Mutating a nanobody against YedF

The target is the sulfurtransferase-like selenium metabolism protein YedF from Syntrophothermus.

Target sequence: MERIVDARDLSGVLTPSLSPVEQAVLLVTGRTLGRGEEDLGKKLMRSFLFNLSQREGVVKTIVLINSGVLLAIEGSDVVEYLMTLERSGVEVLSCNACLDYYRVREKLMVGTVTNMYNVIDLLANAYKVITV

Starting nanobody (VHH) sequence: QVQLVESGGGSVQPGESLRLSCQASGRSIDDMVLAWYRQAPGKQRELVARINLRGNANYGDSAWGRFTISRDNTRNTVYLQMTSLNVEDTAVYYCNGFGPSSENPNKFGDYWGRGTQVTVSS

Computed backbone of the complex, before any changes:
Amino acid sequence: MERIVDARDLSGVLTPSLSPVEQAVLLVTGRTLGRGEEDLGKKLMRSFLFNLSQREGVVKTIVLINSGVLLAIEGSDVVEYLMTLERSGVEVLSCNACLDYYRVREKLMVGTVTNMYNVIDLLANAYKVITV
Amino acid sequence: QVQLVESGGGSVQPGESLRLSCQASGRSIDDMVLAWYRQAPGKQRELVARINLRGNANYGDSAWGRFTISRDNTRNTVYLQMTSLNVEDTAVYYCNGFGPSSENPNKFGDYWGRGTQVTVSS
Repeated sequence: MERIVDARDLSGVLTPSLSPVEQAVLLVTGRTLGRGEEDLGKKLMRSFLFNLSQREGVVKTIVLINSGVLLAIEGSDVVEYLMTLERSGVEVLSCNACLDYYRVREKLMVGTVTNMYNVIDLLANAYKVITV
Repeated sequence: QVQLVESGGGSVQPGESLRLSCQASGRSIDDMVLAWYRQAPGKQRELVARINLRGNANYGDSAWGRFTISRDNTRNTVYLQMTSLNVEDTAVYYCNGFGPSSENPNKFGDYWGRGTQVTVSS
């Protein structure tokens, strides 16, 4: 049943609202996608986030840790993709200790700050976790 | 045509407070990251405060604990509340916005106001 029929008539449907429970938590563990050549990994991460930003309902939360926090700061070549995701309802979270390590706390452009307690809780309670 | 217009600048004595306002026109600020920068004579422009579209704020070292950035999306305005001003706060203060273009949401615009002078002197 459409939760609310769009312009017409209802039929408790469905079914994008069921999707939120199935939407992933995306754990981004570094600035590059995958291990290997750094410049390739940066290009792959850029491509990944661009394509993710063009799809609705894939992820509900993005958690950035380690060098992954550098994706969300001023000057990052992917900050626009993260802002697009945030605008569409995705929660973007950056590790506090990681931002402090890199001394970029004040440069955070998108999302909010989290800590390891919240990260553990989020991952442990997630329906699905995608780690990149 | 997107415009950011600052107001509320002026001359004050050390220890006093000022509130700067930045009125946006030509588009909504709802999906923008908004910021205040300042530039003193002979110095590089520096971040004072930034607030994202979710309301999360961060501050440059010089502003920590004394200044507060806020946004009012219904009035299309961003504010900087400055307290405990000192002579080192004398600068031109600029409003900045960064967000998707209304014509093409995959392209982002970086918008700047003309600035407002703040002078702190006895």

All structures here are computed, and every verdict on binding is a prediction from the modelled interface, not a measurement.

The first mutant combines Y59N in CDR2 with F98T in CDR3 (numbering runs sequentially along each chain), and it ranks far lower than the start. The binder's Phe98 lies against the target's Glu80, Met83 and Met109, while its Tyr59 only grazes target Glu106. With both replaced, the nanobody cannot be placed with confidence. Losing an aromatic ring beside the methionines is the likelier cause, though the mutations are not tested separately. The starting sequence remains the working design.

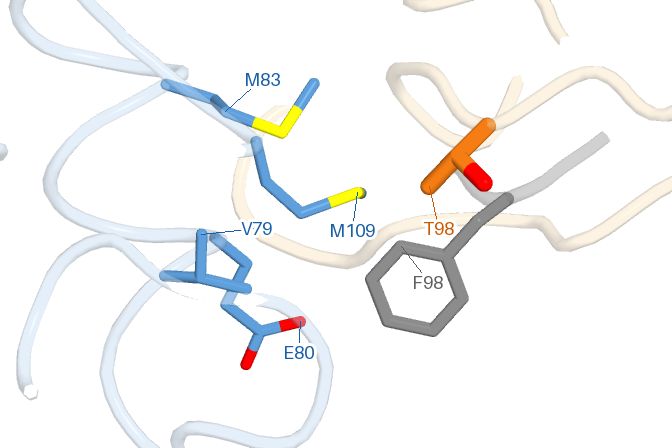
F98T near target Val79, Glu80, Met83 and Met109, with the old side chain gray, the new one orange and target residues blue. The close-ups each come from a single predicted structure, whose polar contacts are dashed; some don't hold up in repeat predictions, and the text doesn't count them.

G99Y, in CDR3, brings a large predicted loss. The binder's Gly99 just brushes target Met83, and the mutant has no reliable binding pose. Glycine takes little room and permits unusual backbone angles, so tyrosine may crowd the site or distort the loop.

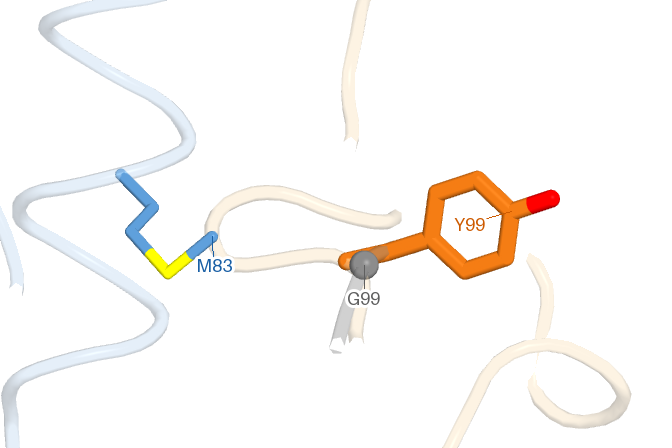
G99Y laid onto the working design's pose, beside target Met83.

With R50K, in CDR2, the modelled interface deteriorates sharply. The binder's Arg50 forms a salt bridge with target Glu74, hydrogen-bonds to the backbone of target Glu106 and rests against target Met109. Lysine keeps the charge, yet no convincing complex emerges. This suggests that the site needs arginine's reach and its flat guanidinium group, which donates hydrogen bonds in several directions.

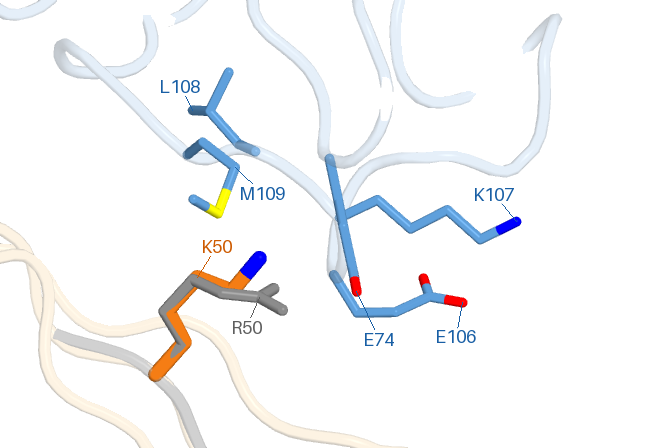
R50K laid onto the working design's pose, with target Glu74, Glu106 and Met109.

The next mutant, F98Y, ranks higher. The binder's Tyr98 keeps the ring's contacts with target Glu80, Met83 and Met109 and adds a hydrogen bond to that glutamate. Tyrosine appears to suit this mixed surface, offering a ring to the methionines and a hydroxyl to the carboxylate. F98Y joins the working design.

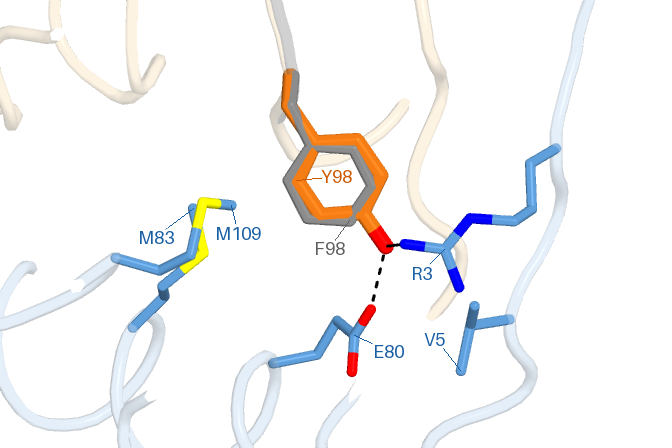
F98Y with the old binder laid onto the new pose, near target Glu80, Met83 and Met109.

N106A, in CDR3, gives a predicted loss. In the working design, the binder's Asn106 touches target Gln54 only lightly, and alanine makes no lasting contact at all. Even a marginal polar contact may be worth something here, so asparagine stays.

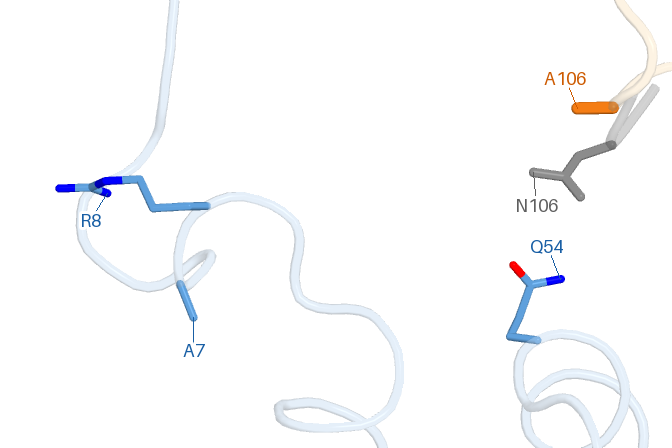
N106A near target Ala7, Arg8 and Gln54.

D31V, in CDR1, leaves the ranking about the same. The binder's Asp31 both leans against target Arg87 and forms a salt bridge with it, whereas valine keeps only the packing. The charge pair seems to add little net benefit, as is common where water competes for the charges. The mutation is not kept.

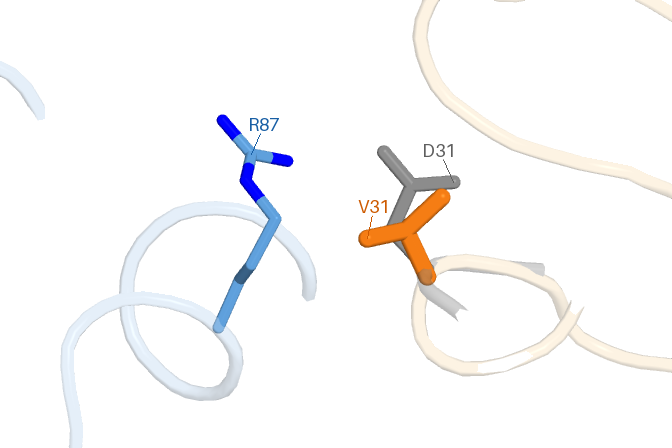
D31V beside target Arg87.

G99M ranks far lower. In place of the binder glycine's glancing contact with target Met83, there is no dependable pose. Flexible methionine fares as badly as aromatic tyrosine, strengthening the inference that this position needs glycine's small size or backbone freedom.

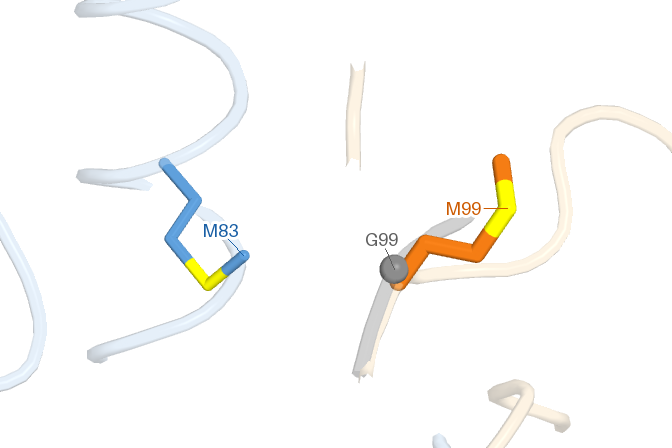
G99M laid onto the working design's pose, next to target Met83.

Pairing N106Q with G109E, both in CDR3, makes no appreciable predicted difference. The binder's Gln106 hydrogen-bonds to target Gln54, which asparagine only skimmed, while binder position 109 has no steady contact before or after. A longer amide seems acceptable at 106, although the two effects could offset each other. Neither mutation is carried forward.

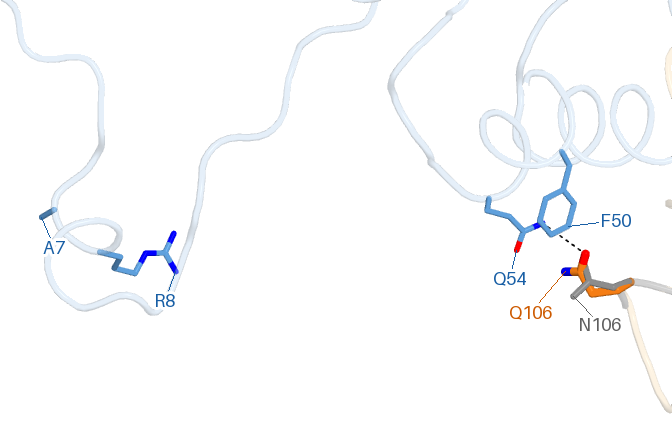
N106Q near target Ala7, Arg8, Phe50 and Gln54.

R54L, in CDR2, ranks about level with the working design and is not adopted. Leucine sits against target Glu86 just as the binder's Arg54 does. Despite the acidic neighbour, this contact apparently depends more on packing than on positive charge.

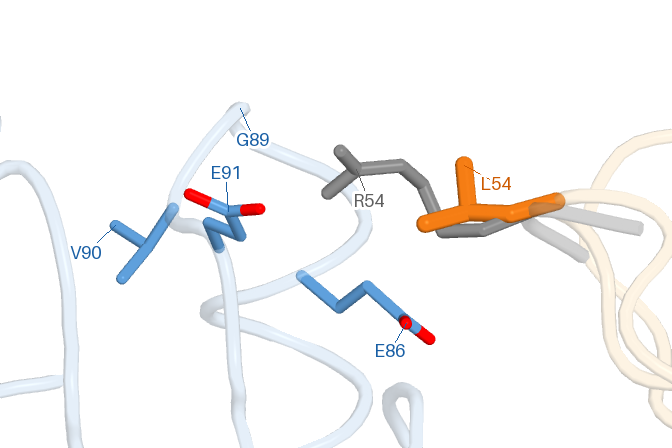
R54L near target Glu86, Gly89, Val90 and Glu91.

Combining R50E with R54L produces a large predicted loss. The mutant has no trustworthy placement on the target. Because R54L alone is neutral, the damage points to R50E, which replaces the binder's salt-bridging arginine with a negative charge likely to repel target Glu74.

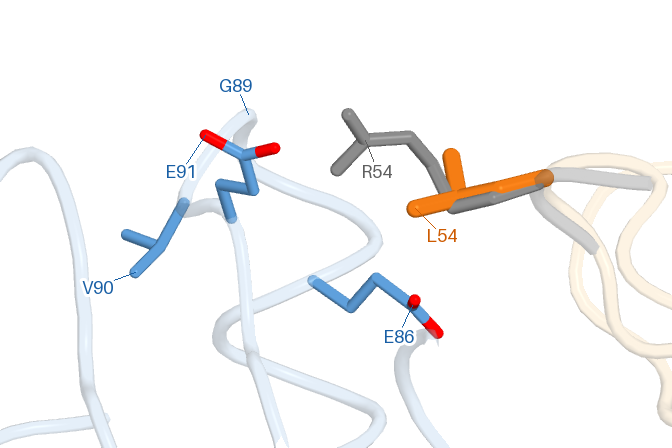
R54L in the double mutant, laid onto the working design's pose near target Glu86, Val90 and Glu91.

With N56V in CDR2 and D110K in CDR3, the modelled interface improves. The binder's Val56 meets target Thr112 as asparagine did, and its Arg54 gains packing against target Gly111 and Thr112. Binder position 110 makes no persistent contact in either form. Valine may better match the threonine's methyl group, and lysine may suit this acidic site from a distance, but the credit cannot be divided. Both enter the working design.

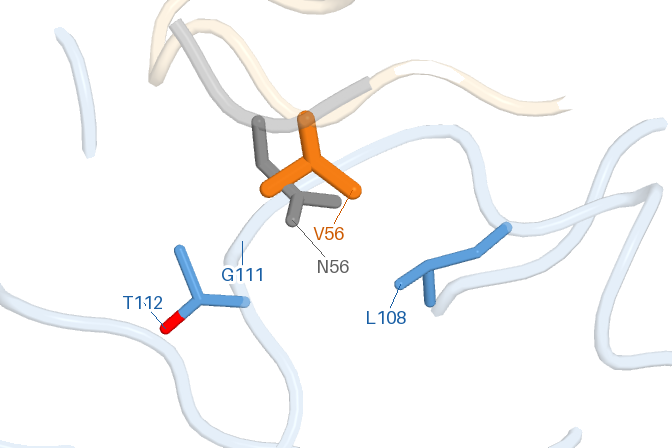
N56V near target Leu108, Gly111 and Thr112.

N104D, in CDR3, yields neither a predicted gain nor a loss. Neither asparagine nor aspartate at this binder position holds a contact with the target, which probably explains why the added charge matters little. The working design is unchanged.

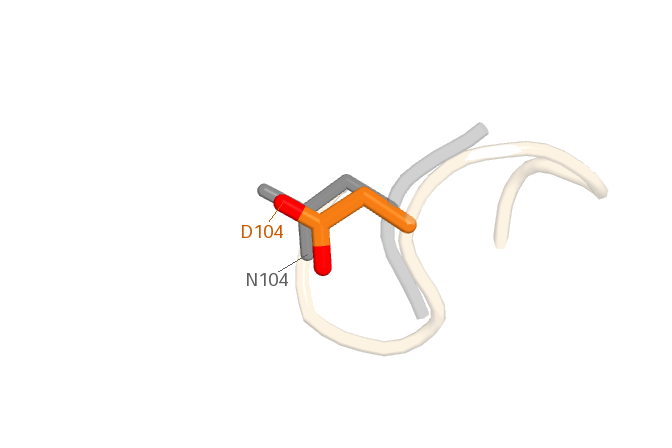
N104D, with no target residue close enough to draw.

Y59R also ranks about the same. The binder's Tyr59 is at the edge of contact with target Glu106, and Arg59 hydrogen-bonds to that residue through its own backbone. Such a bond does not require an arginine side chain, and it brings no evident advantage here. Tyrosine is retained.

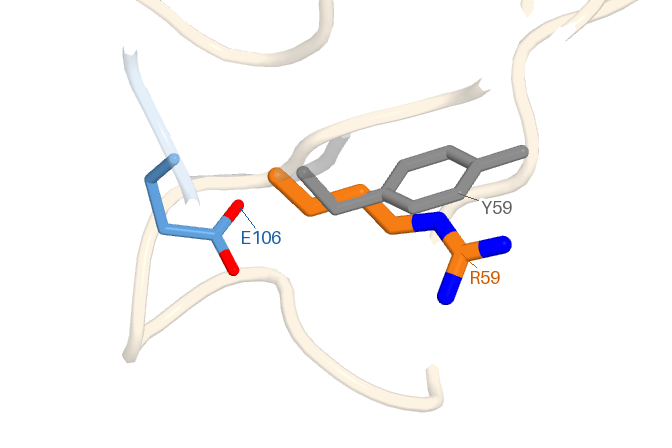
Y59R beside target Glu106.

The mutant carrying R54I in CDR2 and F108L in CDR3 ranks far lower. Beforehand, the binder's Arg54 lies along target Glu86, Gly111 and Thr112, and its Phe108 covers target Glu80 and Met83. Afterwards, the binding pose is uncertain. The earlier tolerance of R54L casts suspicion on the lost phenyl ring. However, isoleucine branches closer to the backbone than leucine, and Arg54 has since gained contacts, so either mutation could contribute.

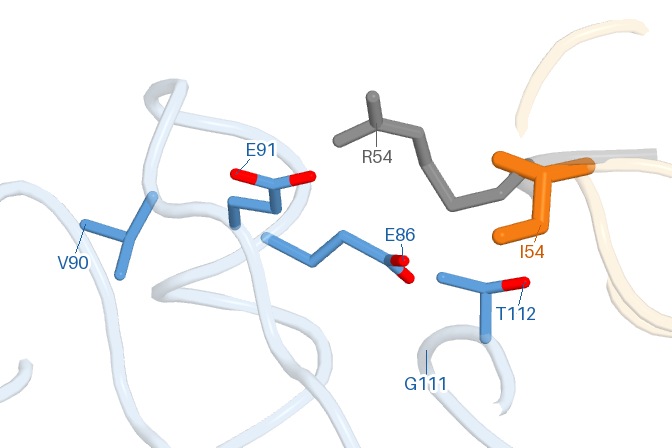
R54I near target Glu86, Gly111 and Thr112.

M32F, in CDR1, gives a predicted gain. Neither residue at this binder position steadily touches the target, though elsewhere the backbone of binder Tyr59 gains a hydrogen bond to target Glu106. Direct contacts do not explain the result; the ring may help settle the nanobody's own loops. M32F is added to the working design.

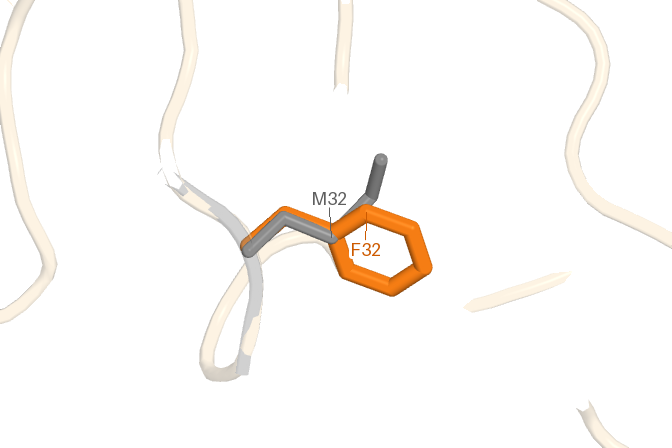
M32F, with no target residue near enough to show.

Under R50F plus Y59E, the modelled interface deteriorates greatly. The binder's Phe50 lies against target Lys107, Leu108 and Met109 but cannot form the salt bridge to target Glu74. Binder residues 58 and 59 lose their hydrogen bonds to target Glu106, and binder Asp31 loses its packing with target Arg87. New contacts from the binder's Asn52 and Leu53 do not compensate. The missing arginine is a plausible cause, although Glu59 also brings a like charge near target Glu106.

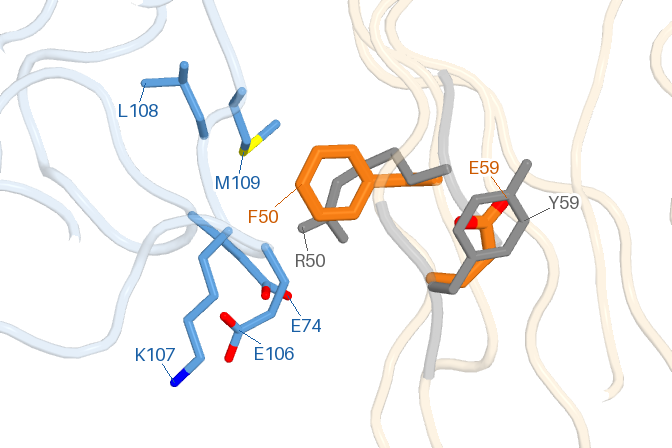
R50F and Y59E near target Glu74, Glu106, Lys107, Leu108 and Met109.

D31Y with R50L is a large predicted loss. The binder's Tyr31 and Leu50 still touch target Arg87 and Met109, respectively, but both salt bridges disappear, as do the hydrogen bonds from binder Asn58 to the target backbone. Contacts gained elsewhere, including a salt bridge from binder Arg54 to target Glu86, do not rescue it. Since D31V gave up its salt bridge harmlessly, R50L is the stronger suspect, though tyrosine's bulk is untested alone.

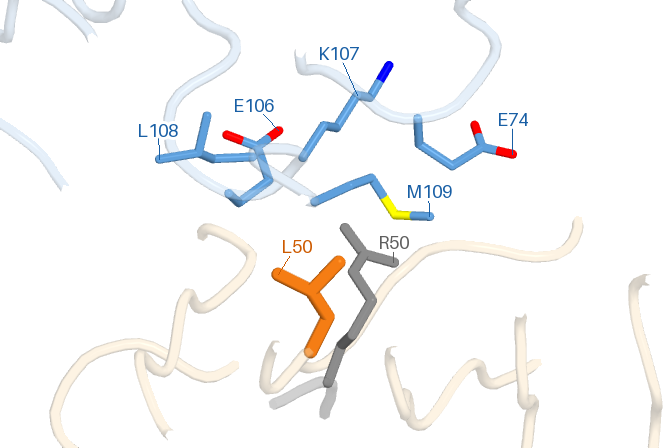
R50L near target Glu74, Glu106 and Met109.

The best design overall carries M32F, N56V, F98Y and D110K. It ranks far higher than the start, and its interface is predicted with moderate confidence.

Final sequence: QVQLVESGGGSVQPGESLRLSCQASGRSIDDFVLAWYRQAPGKQRELVARINLRGVANYGDSAWGRFTISRDNTRNTVYLQMTSLNVEDTAVYYCNGYGPSSENPNKFGKYWGRGTQVTVSS

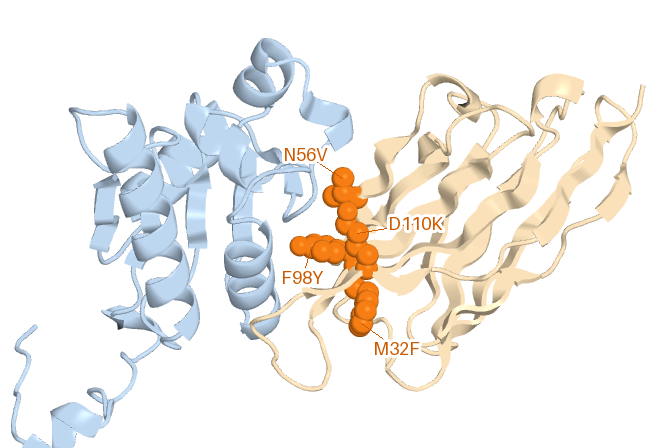
The final complex, with the target pale blue, the binder pale orange and side chains that differ from the start as orange spheres.

Against this target, the predictions favor arginine at binder position 50, pairing with target Glu74 and lying against target Met109. They also favor aromatic rings over the target's helical Glu80 and Met83. Binder Tyr98 is the clearest case, combining packing with a hydrogen bond, and binder Phe108 is probably worth keeping. Binder position 99 is best left as glycine, and position 106 appears to prefer an amide that can reach target Gln54.

Around this core, the binder's Val33 meets the target's methionines, and its Asn52 and Asn58 hydrogen-bond to the target backbone, though none of these is tested by mutation. Binder Val56 and Lys110 are favored as a pair, and Phe32 seems to help indirectly. Binder positions 31, 54, 59 and 104 each tolerate at least one change of charge. The predictions argue against replacing binder Arg50, even with lysine, against adding bulk at position 99 and, less certainly, against removing the rings at 98 and 108.